# Shaping a Nanobody Against a KOW Domain-Containing Protein

A threonine on a short helix marks the middle of the binding site on this eukaryotic KOW domain-containing protein. Its side chain offers both a methyl group for packing and a hydroxyl for hydrogen bonding. The binder is a 121-residue nanobody (VHH). Every structure and every effect on binding described here comes from computation, not experiment.

Target sequence: MTKVNQSLHSSRRKSRKAHFSAPSSVRRTIMSAPLSKELREKYNVRSIPIRKDDEVTVVRGSNKGREGKVTSVYRLKYVIHIERVAKEKSNGQSVPIGVHPSKVVITKLKLDKDRENILERIKTGRENAAKKE

Starting nanobody: QVQLQESGGGVVGPGGSLRLACAFSGRSLSDFAVAWFRQTPGEERDFVAAINMFGGFTSYGDFVEGRFTITRDNAKNTVNLQMNFLKPEDTADYYCAAFDFSGDDGDTIYWGQGTQVTVSS

Predicted complex (target, then binder):
Amino acid sequence: MTKVNQSLHSSRRKSRKAHFSAPSSVRRTIMSAPLSKELREKYNVRSIPIRKDDEVTVVRGSNKGREGKVTSVYRLKYVIHIERVAKEKSNGQSVPIGVHPSKVVITKLKLDKDRENILERIKTGRENAAKKE
Amino acid sequence: QVQLQESGGGVVGPGGSLRLACAFSGRSLSDFAVAWFRQTPGEERDFVAAINMFGGFTSYGDFVEGRFTITRDNAKNTVNLQMNFLKPEDTADYYCAAFDFSGDDGDTIYWGQGTQVTVSS
Repeated sequence: MTKVNQSLHSSRRKSRKAHFSAPSSVRRTIMSAPLSKELREKYNVRSIPIRKDDEVTVVRGSNKGREGKVTSVYRLKYVIHIERVAKEKSNGQSVPIGVHPSKVVITKLKLDKDRENILERIKTGRENAAKKE
Repeated sequence: QVQLQESGGGVVGPGGSLRLACAFSGRSLSDFAVAWFRQTPGEERDFVAAINMFGGFTSYGDFVEGRFTITRDNAKNTVNLQMNFLKPEDTADYYCAAFDFSGDDGDTIYWGQGTQVTVSS
């Protein structure tokens, strides 16, 4: 048994701060950003879960055009903080602006062994999708 | 504005296969990360599989154990779940969910109506 299309009902429940049930693996998967054209050609990978120390450019939203290194990844809030992407408070302190990773493009990847393994996993997944289900 | 419709459910014997599809209408699949969940009566929804907005990164619930594959087909505006080696414990209602990032926050989730999968012993 299924309910009628409930996009409003589902949105209403989730809007009441009900997004609590998403597992960490789902949150990681949705916290992905596209690679720049140069990086896509270099690695044959279109996107990757964002991480601290990646360098990004904001390409959508009110902060479009700003760029910097990712300083924090907040998976519970679905935002990242980017170096020098902040607003000034009235007391002069700088407060980071949260940006969703889907609104940025990664221009330099933070690489280590784990990241190289993730890149290979993503490349393999594209190859498997191309071979059909 | 966006609507999700699951299909491909049905009854199958143990060890069998089914291919579920989640069809998007009203908006492009490219705007969403997508996940499949399943639910049995009286229980919360269990995570089955997820695929990122851009298609390259996937994740699976532990119980999947390599038996299912999630894919996106942007040309058909669908997300598919190929389910192989099905077991009776896979019997559930299967739902696709789309995570919308085009708005001001990322906690808007659209759900389909579900498709029933029954694996008879």

Numbering runs sequentially along each chain and follows no antibody scheme. In the starting model, the binder's CDR2 residues A50, N52, F57 and S59 surround that threonine, target T29. Nearby, binder F54 lies against target A33 and P34, while F99 and F101 of CDR3 meet target I30. Each step mutates the current lead, the best design so far.

## Step 1: F99->W

F99->W likely makes the nanobody a tighter binder than the starting design. The CDR3 phenylalanine rests on target V26 and I30. Tryptophan keeps both and, in a shifted pose, also reaches target F20 and Y78, forming a hydrogen bond with the latter. Its larger ring system and NH donor plausibly suit this partly aromatic patch. The variant becomes the current lead.

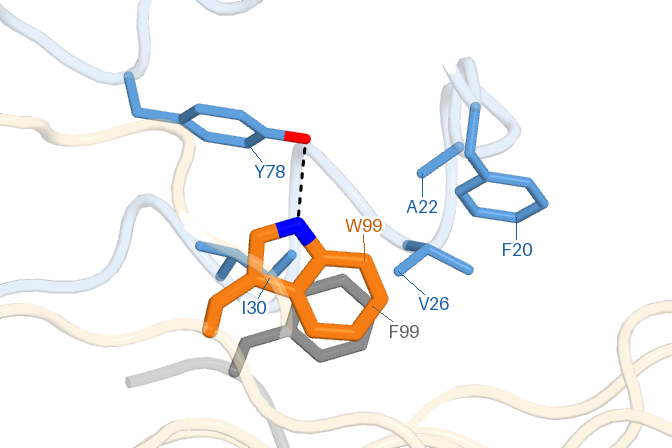
F99->W beside target F20, V26, I30 and Y78, with the old side chain gray, the new one orange and target residues blue. The close-ups each come from a single predicted structure, whose polar contacts are dashed; some don't hold up in repeat predictions, and the text doesn't count them.

## Step 2: N52->V

According to the prediction, the N52->V variant binds far worse than the current lead. This CDR2 asparagine touches target T29 and S32 and hydrogen-bonds to S32 and S47. With valine, the binder cannot be placed reliably. A branched hydrocarbon side chain cannot make those bonds, a likely cause of the loss.

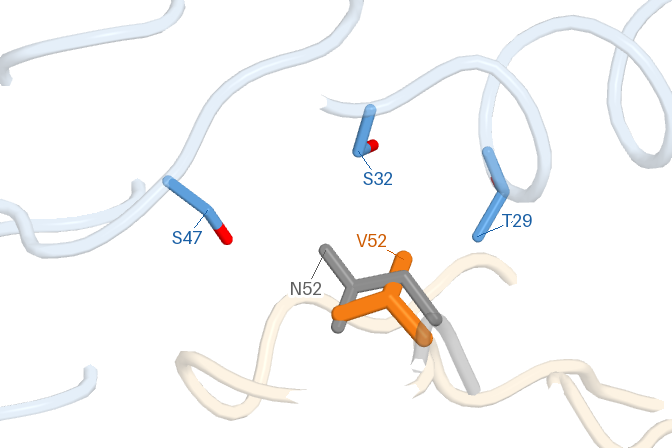
N52->V beside target T29, S32 and S47.

## Step 3: N52->D

The computed interface for N52->D is better than that of the current lead. Aspartate preserves the packing and the bonds to target S32 and S47. The backbone of binder G56 gains a hydrogen bond to target S47, while binder F54 leaves target S32. A carboxylate of nearly asparagine's shape may accept bonds from the serines more strongly. D52 is carried forward with W99.

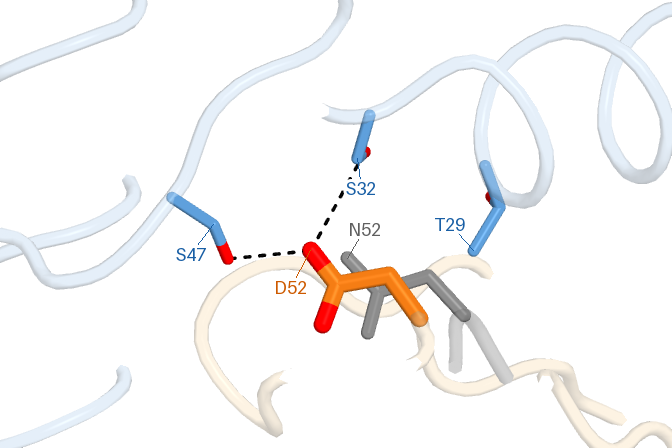
N52->D beside target T29, S32 and S47.

## Step 4: F57->L

F57->L is expected to loosen binding relative to the current lead. Leucine at this CDR2 position meets the same target residues as phenylalanine, T29, P49 and I122, but the bond from binder G56 to target S47 disappears. The broad ring may fill the space better and steady the neighboring backbone. F57 stays.

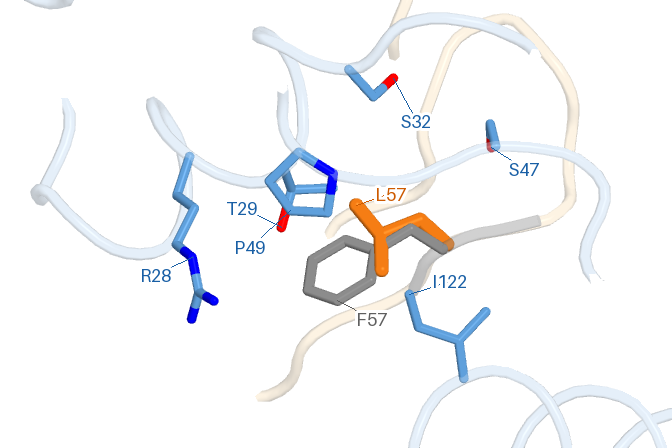
F57->L among target T29, S47, P49 and I122.

## Step 5: F54->L

The F54->L variant is predicted to bind worse than the current lead. In CDR2, phenylalanine spans target A33, P34, S47 and S102, and its backbone bonds to target R46. Leucine retains only P34. Hydrophobicity alone seems insufficient where a flat ring can cover a wider surface.

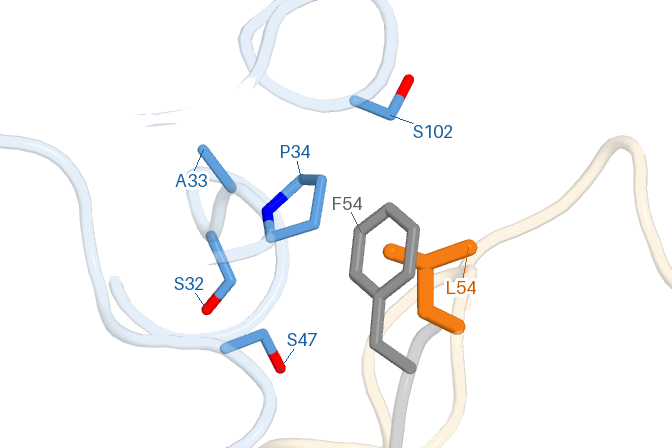
F54->L against target A33, P34, S47 and S102.

## Step 6: G55->L

For G55->L, the modelled interface is far worse than the current lead's. This CDR2 glycine only grazes target S47, yet the leucine variant yields no trustworthy complex. The loop may need a backbone shape that favors glycine, or there may be no room for a side chain.

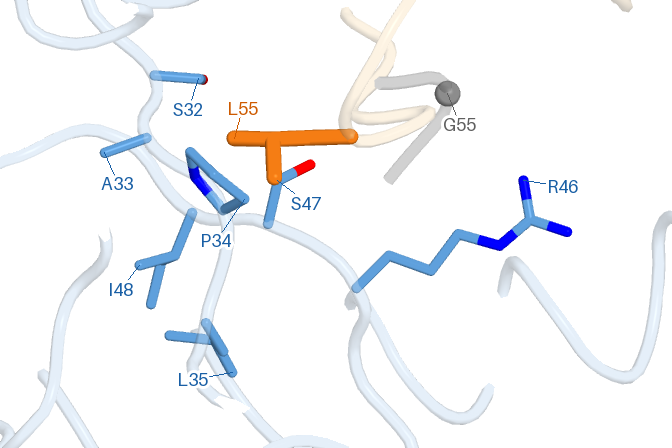
G55->L laid onto the earlier design's pose, near target P34, R46, S47 and I48.

## Step 7: A33->D + W99->F

A33->D + W99->F is predicted to make a far looser binder than the current lead. In CDR1, aspartate touches target I30 as alanine does, putting a charge against hydrocarbon. In CDR3, phenylalanine keeps target V26 and I30 but loses F20. The pose moves, and binder S59 gains a bond to the backbone of target S25. Either mutation could be costly, and this pair alone cannot separate them.

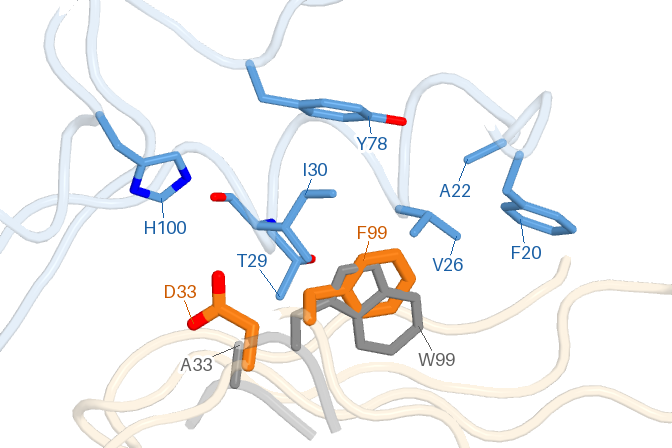
A33->D + W99->F with target F20, V26, I30 and Y78.

## Step 8: D52->Y

By the prediction, the D52->Y variant binds far worse than the current lead. Aspartate fits against target T29 while bonding to S32 and S47, whereas tyrosine leaves the binding arrangement uncertain. Its ring is probably too bulky here and would carry its hydroxyl beyond the serines.

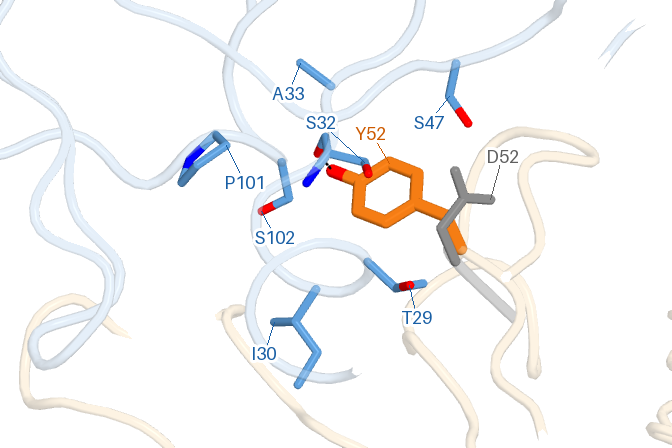
D52->Y among target T29, I30, S32 and S47.

## Step 9: A35->W

The interface computed for A35->W falls far below that of the current lead. Alanine at this CDR1 position scarcely reaches target V26. Tryptophan presses against it, and the binder shifts. New contacts appear, including a salt bridge from binder R19 to target E133, but binder F37 loses target F20 and P23, and binder F101 loses target Y78. The large ring seems to act as a wedge.

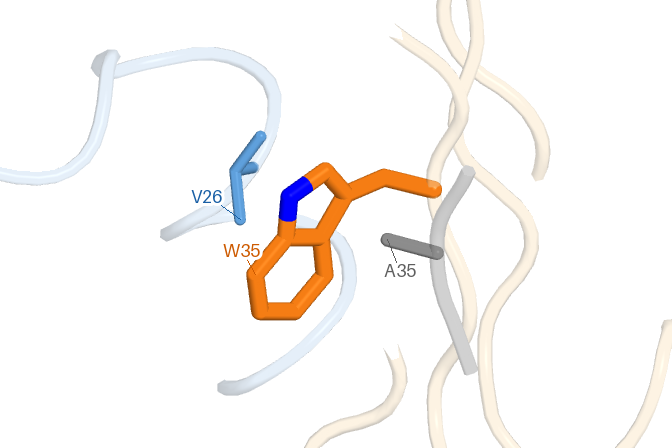
A35->W next to target V26.

## Step 10: M53->W

M53->W is expected to weaken binding compared with the current lead. The CDR2 methionine contacts target S102, and tryptophan adds P34. In the altered pose, however, binder D52 loses its bond to target S32, and binder F54 trades packing against target A33 and S102 for R46. The added bulk apparently displaces well-seated neighbors.

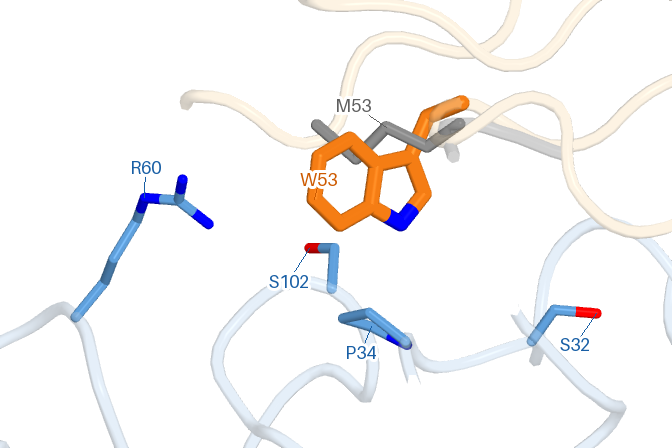
M53->W near target S32, P34 and S102.

## Step 11: F54->Y + S102->D

The prediction has the F54->Y + S102->D variant binding worse than the current lead. Tyrosine keeps most of phenylalanine's contacts and bonds to the backbone of target S102, but loses target A33. The binder's own position 102, in CDR3, only brushes target K103 as either serine or aspartate. Burying a hydroxyl may cost more than its bond returns, although neither mutation is tested alone.

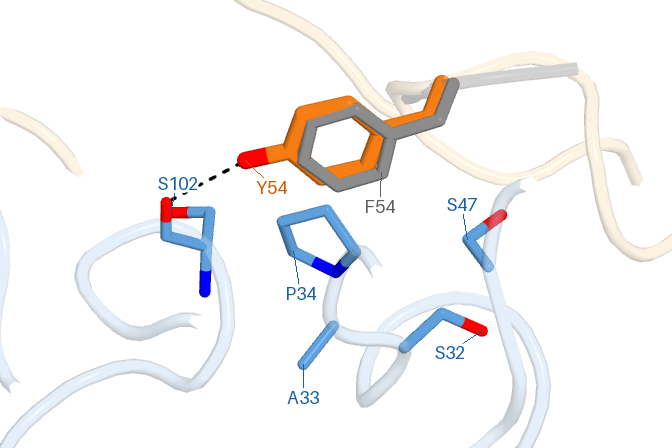
F54->Y against target A33, P34, S47 and S102.

## Step 12: I51->K

With I51->K, the computed interface is about equal to the current lead's. Both isoleucine and lysine make only marginal contact with target T29. This CDR2 side chain probably points away from the site, which would explain its tolerance of charge. The lead keeps I51.

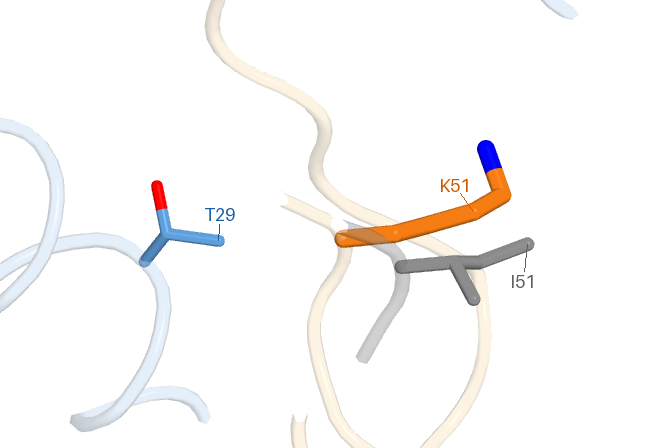
I51->K near target T29.

## Step 13: W99->V + D107->F

W99->V + D107->F gives a looser predicted binder than the current lead. Valine retains target F20 but gives up V26 and I30. Farther along CDR3, phenylalanine keeps aspartate's contact with target Y78 and adds F20. The pose changes, parting binder F37 from target P23 and binder W111 from target F20. Uncovering the helix is a plausible cause, but the two effects are entangled.

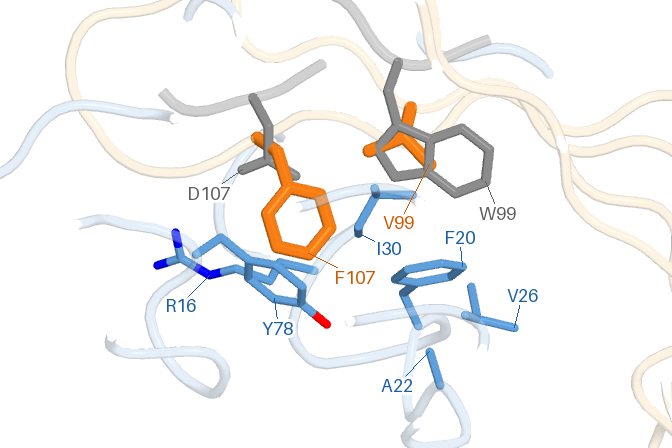
W99->V + D107->F with target F20, V26, I30 and Y78.

## Step 14: W99->F

According to the prediction, the W99->F variant binds worse than the current lead. The smaller ring holds target V26 and I30 but no longer reaches F20, supporting the value of tryptophan's size. The loss is milder than in step 7, which suggests that A33->D carries its own penalty there.

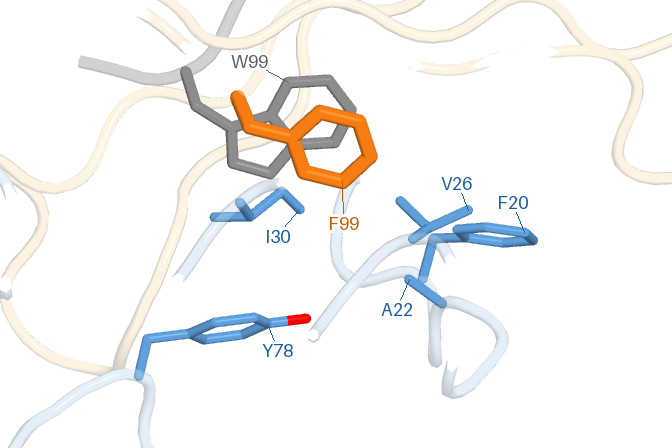
W99->F beside target F20, V26, I30 and Y78.

## Step 15: F57->V + S102->W

The modelled interface for F57->V + S102->W is worse than that of the current lead. Valine keeps target T29 and P49 but exchanges I122 for I48. Binder W102 merely skims target R60, where serine skims K103. As in step 4, binder G56 loses its bond to target S47, which hints that the missing ring matters, though W102 may contribute.

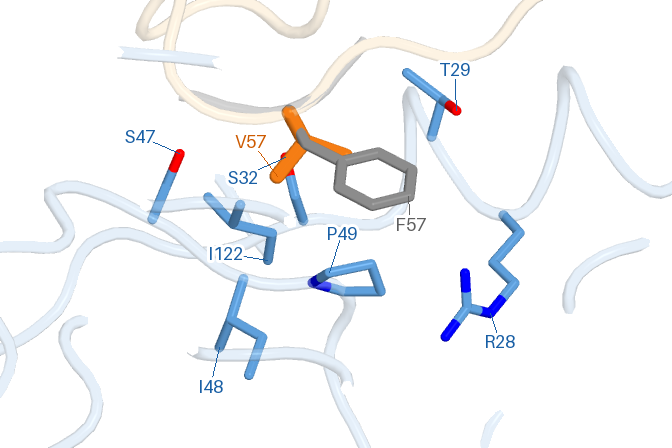
F57->V among target T29, I48, P49 and I122.

## Step 16: D107->Y + T108->E

D107->Y + T108->E is expected to make a tighter binder than the current lead. Tyrosine, like aspartate, lies against target Y78, while binder position 108 has no lasting target contact before or after. Elsewhere in CDR3, the backbones of F101 and G103 gain hydrogen bonds to target K103, though framework F37 loses target P23. Aromatic packing or a resettled loop could explain the gain, and neither mutation can claim it alone. Both enter the lead.

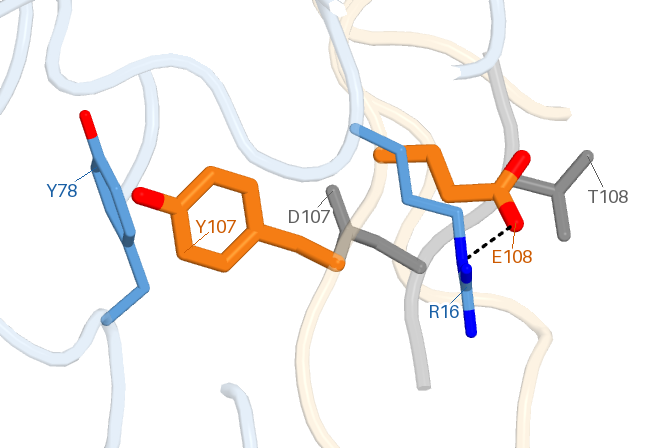
D107->Y + T108->E near target R16 and Y78.

## Step 17: L29->A

The L29->A variant is predicted to bind about as well as the current lead. Neither side chain at this CDR1 position makes a consistent target contact, so the interface has little to lose. The mutation is not retained.

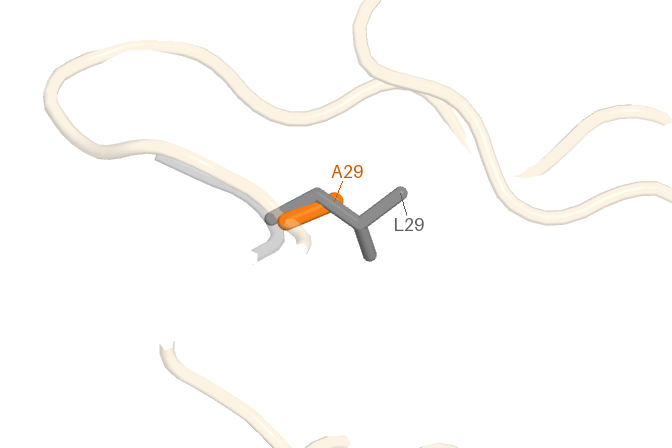
L29->A, with no target residue close enough to be drawn.

## Step 18: D52->E

For D52->E, the computed interface is worse than the current lead's. Glutamate still touches target T29 and S32 and bonds to S47, but the bond to S32 is gone, and binder F54 loses target A33. Since the charge is unchanged, the extra methylene is the likely problem.

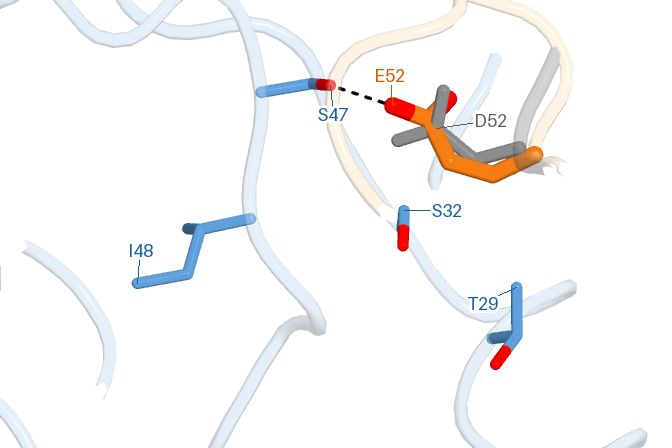
D52->E beside target T29, S32, S47 and I48.

## The resulting design

The best design overall carries N52->D + F99->W + D107->Y + T108->E. It is predicted to bind far better than the starting nanobody, and its interface is modelled with confidence.

Final sequence: QVQLQESGGGVVGPGGSLRLACAFSGRSLSDFAVAWFRQTPGEERDFVAAIDMFGGFTSYGDFVEGRFTITRDNAKNTVNLQMNFLKPEDTADYYCAAWDFSGDDGYEIYWGQGTQVTVSS

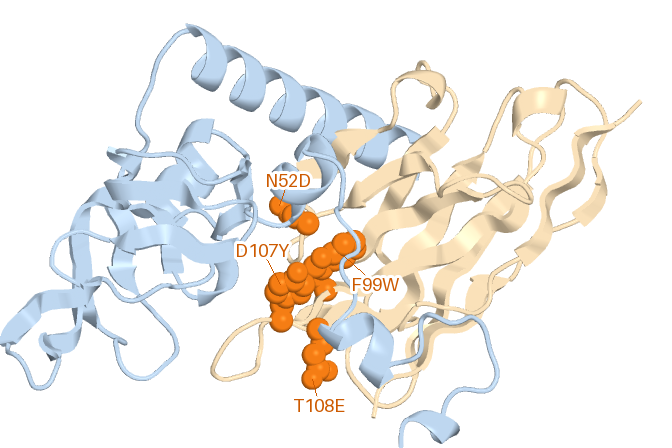
The whole final complex, with the target pale blue, the binder pale orange and side chains that differ from the start as orange spheres.

## What this target wants from a binder

The predictions favor a closely fitted CDR2. Binder position 52 does best as aspartate, short enough to bond to both target S32 and S47. Phenylalanine is preferred at 54, over target A33 and P34, and at 57, against target T29, P49 and I122, with glycine kept at 55.

In CDR3, they favor tryptophan at 99, linking target V26 and I30 to F20 and Y78. Binder Y107 and E108 are favored as a pair, with the tyrosine against target Y78. Binder F101 and the framework aromatics F37, F47 and W111 complete this surface, although no step tests them.

The predictions discourage nonpolar or longer side chains at binder position 52, aliphatic replacements at 54 and 57, smaller residues at 99, added bulk at 35, 53 and 55, and probably a negative charge at 33. In these models, a new contact is a poor trade when it dislodges neighbors that already fit.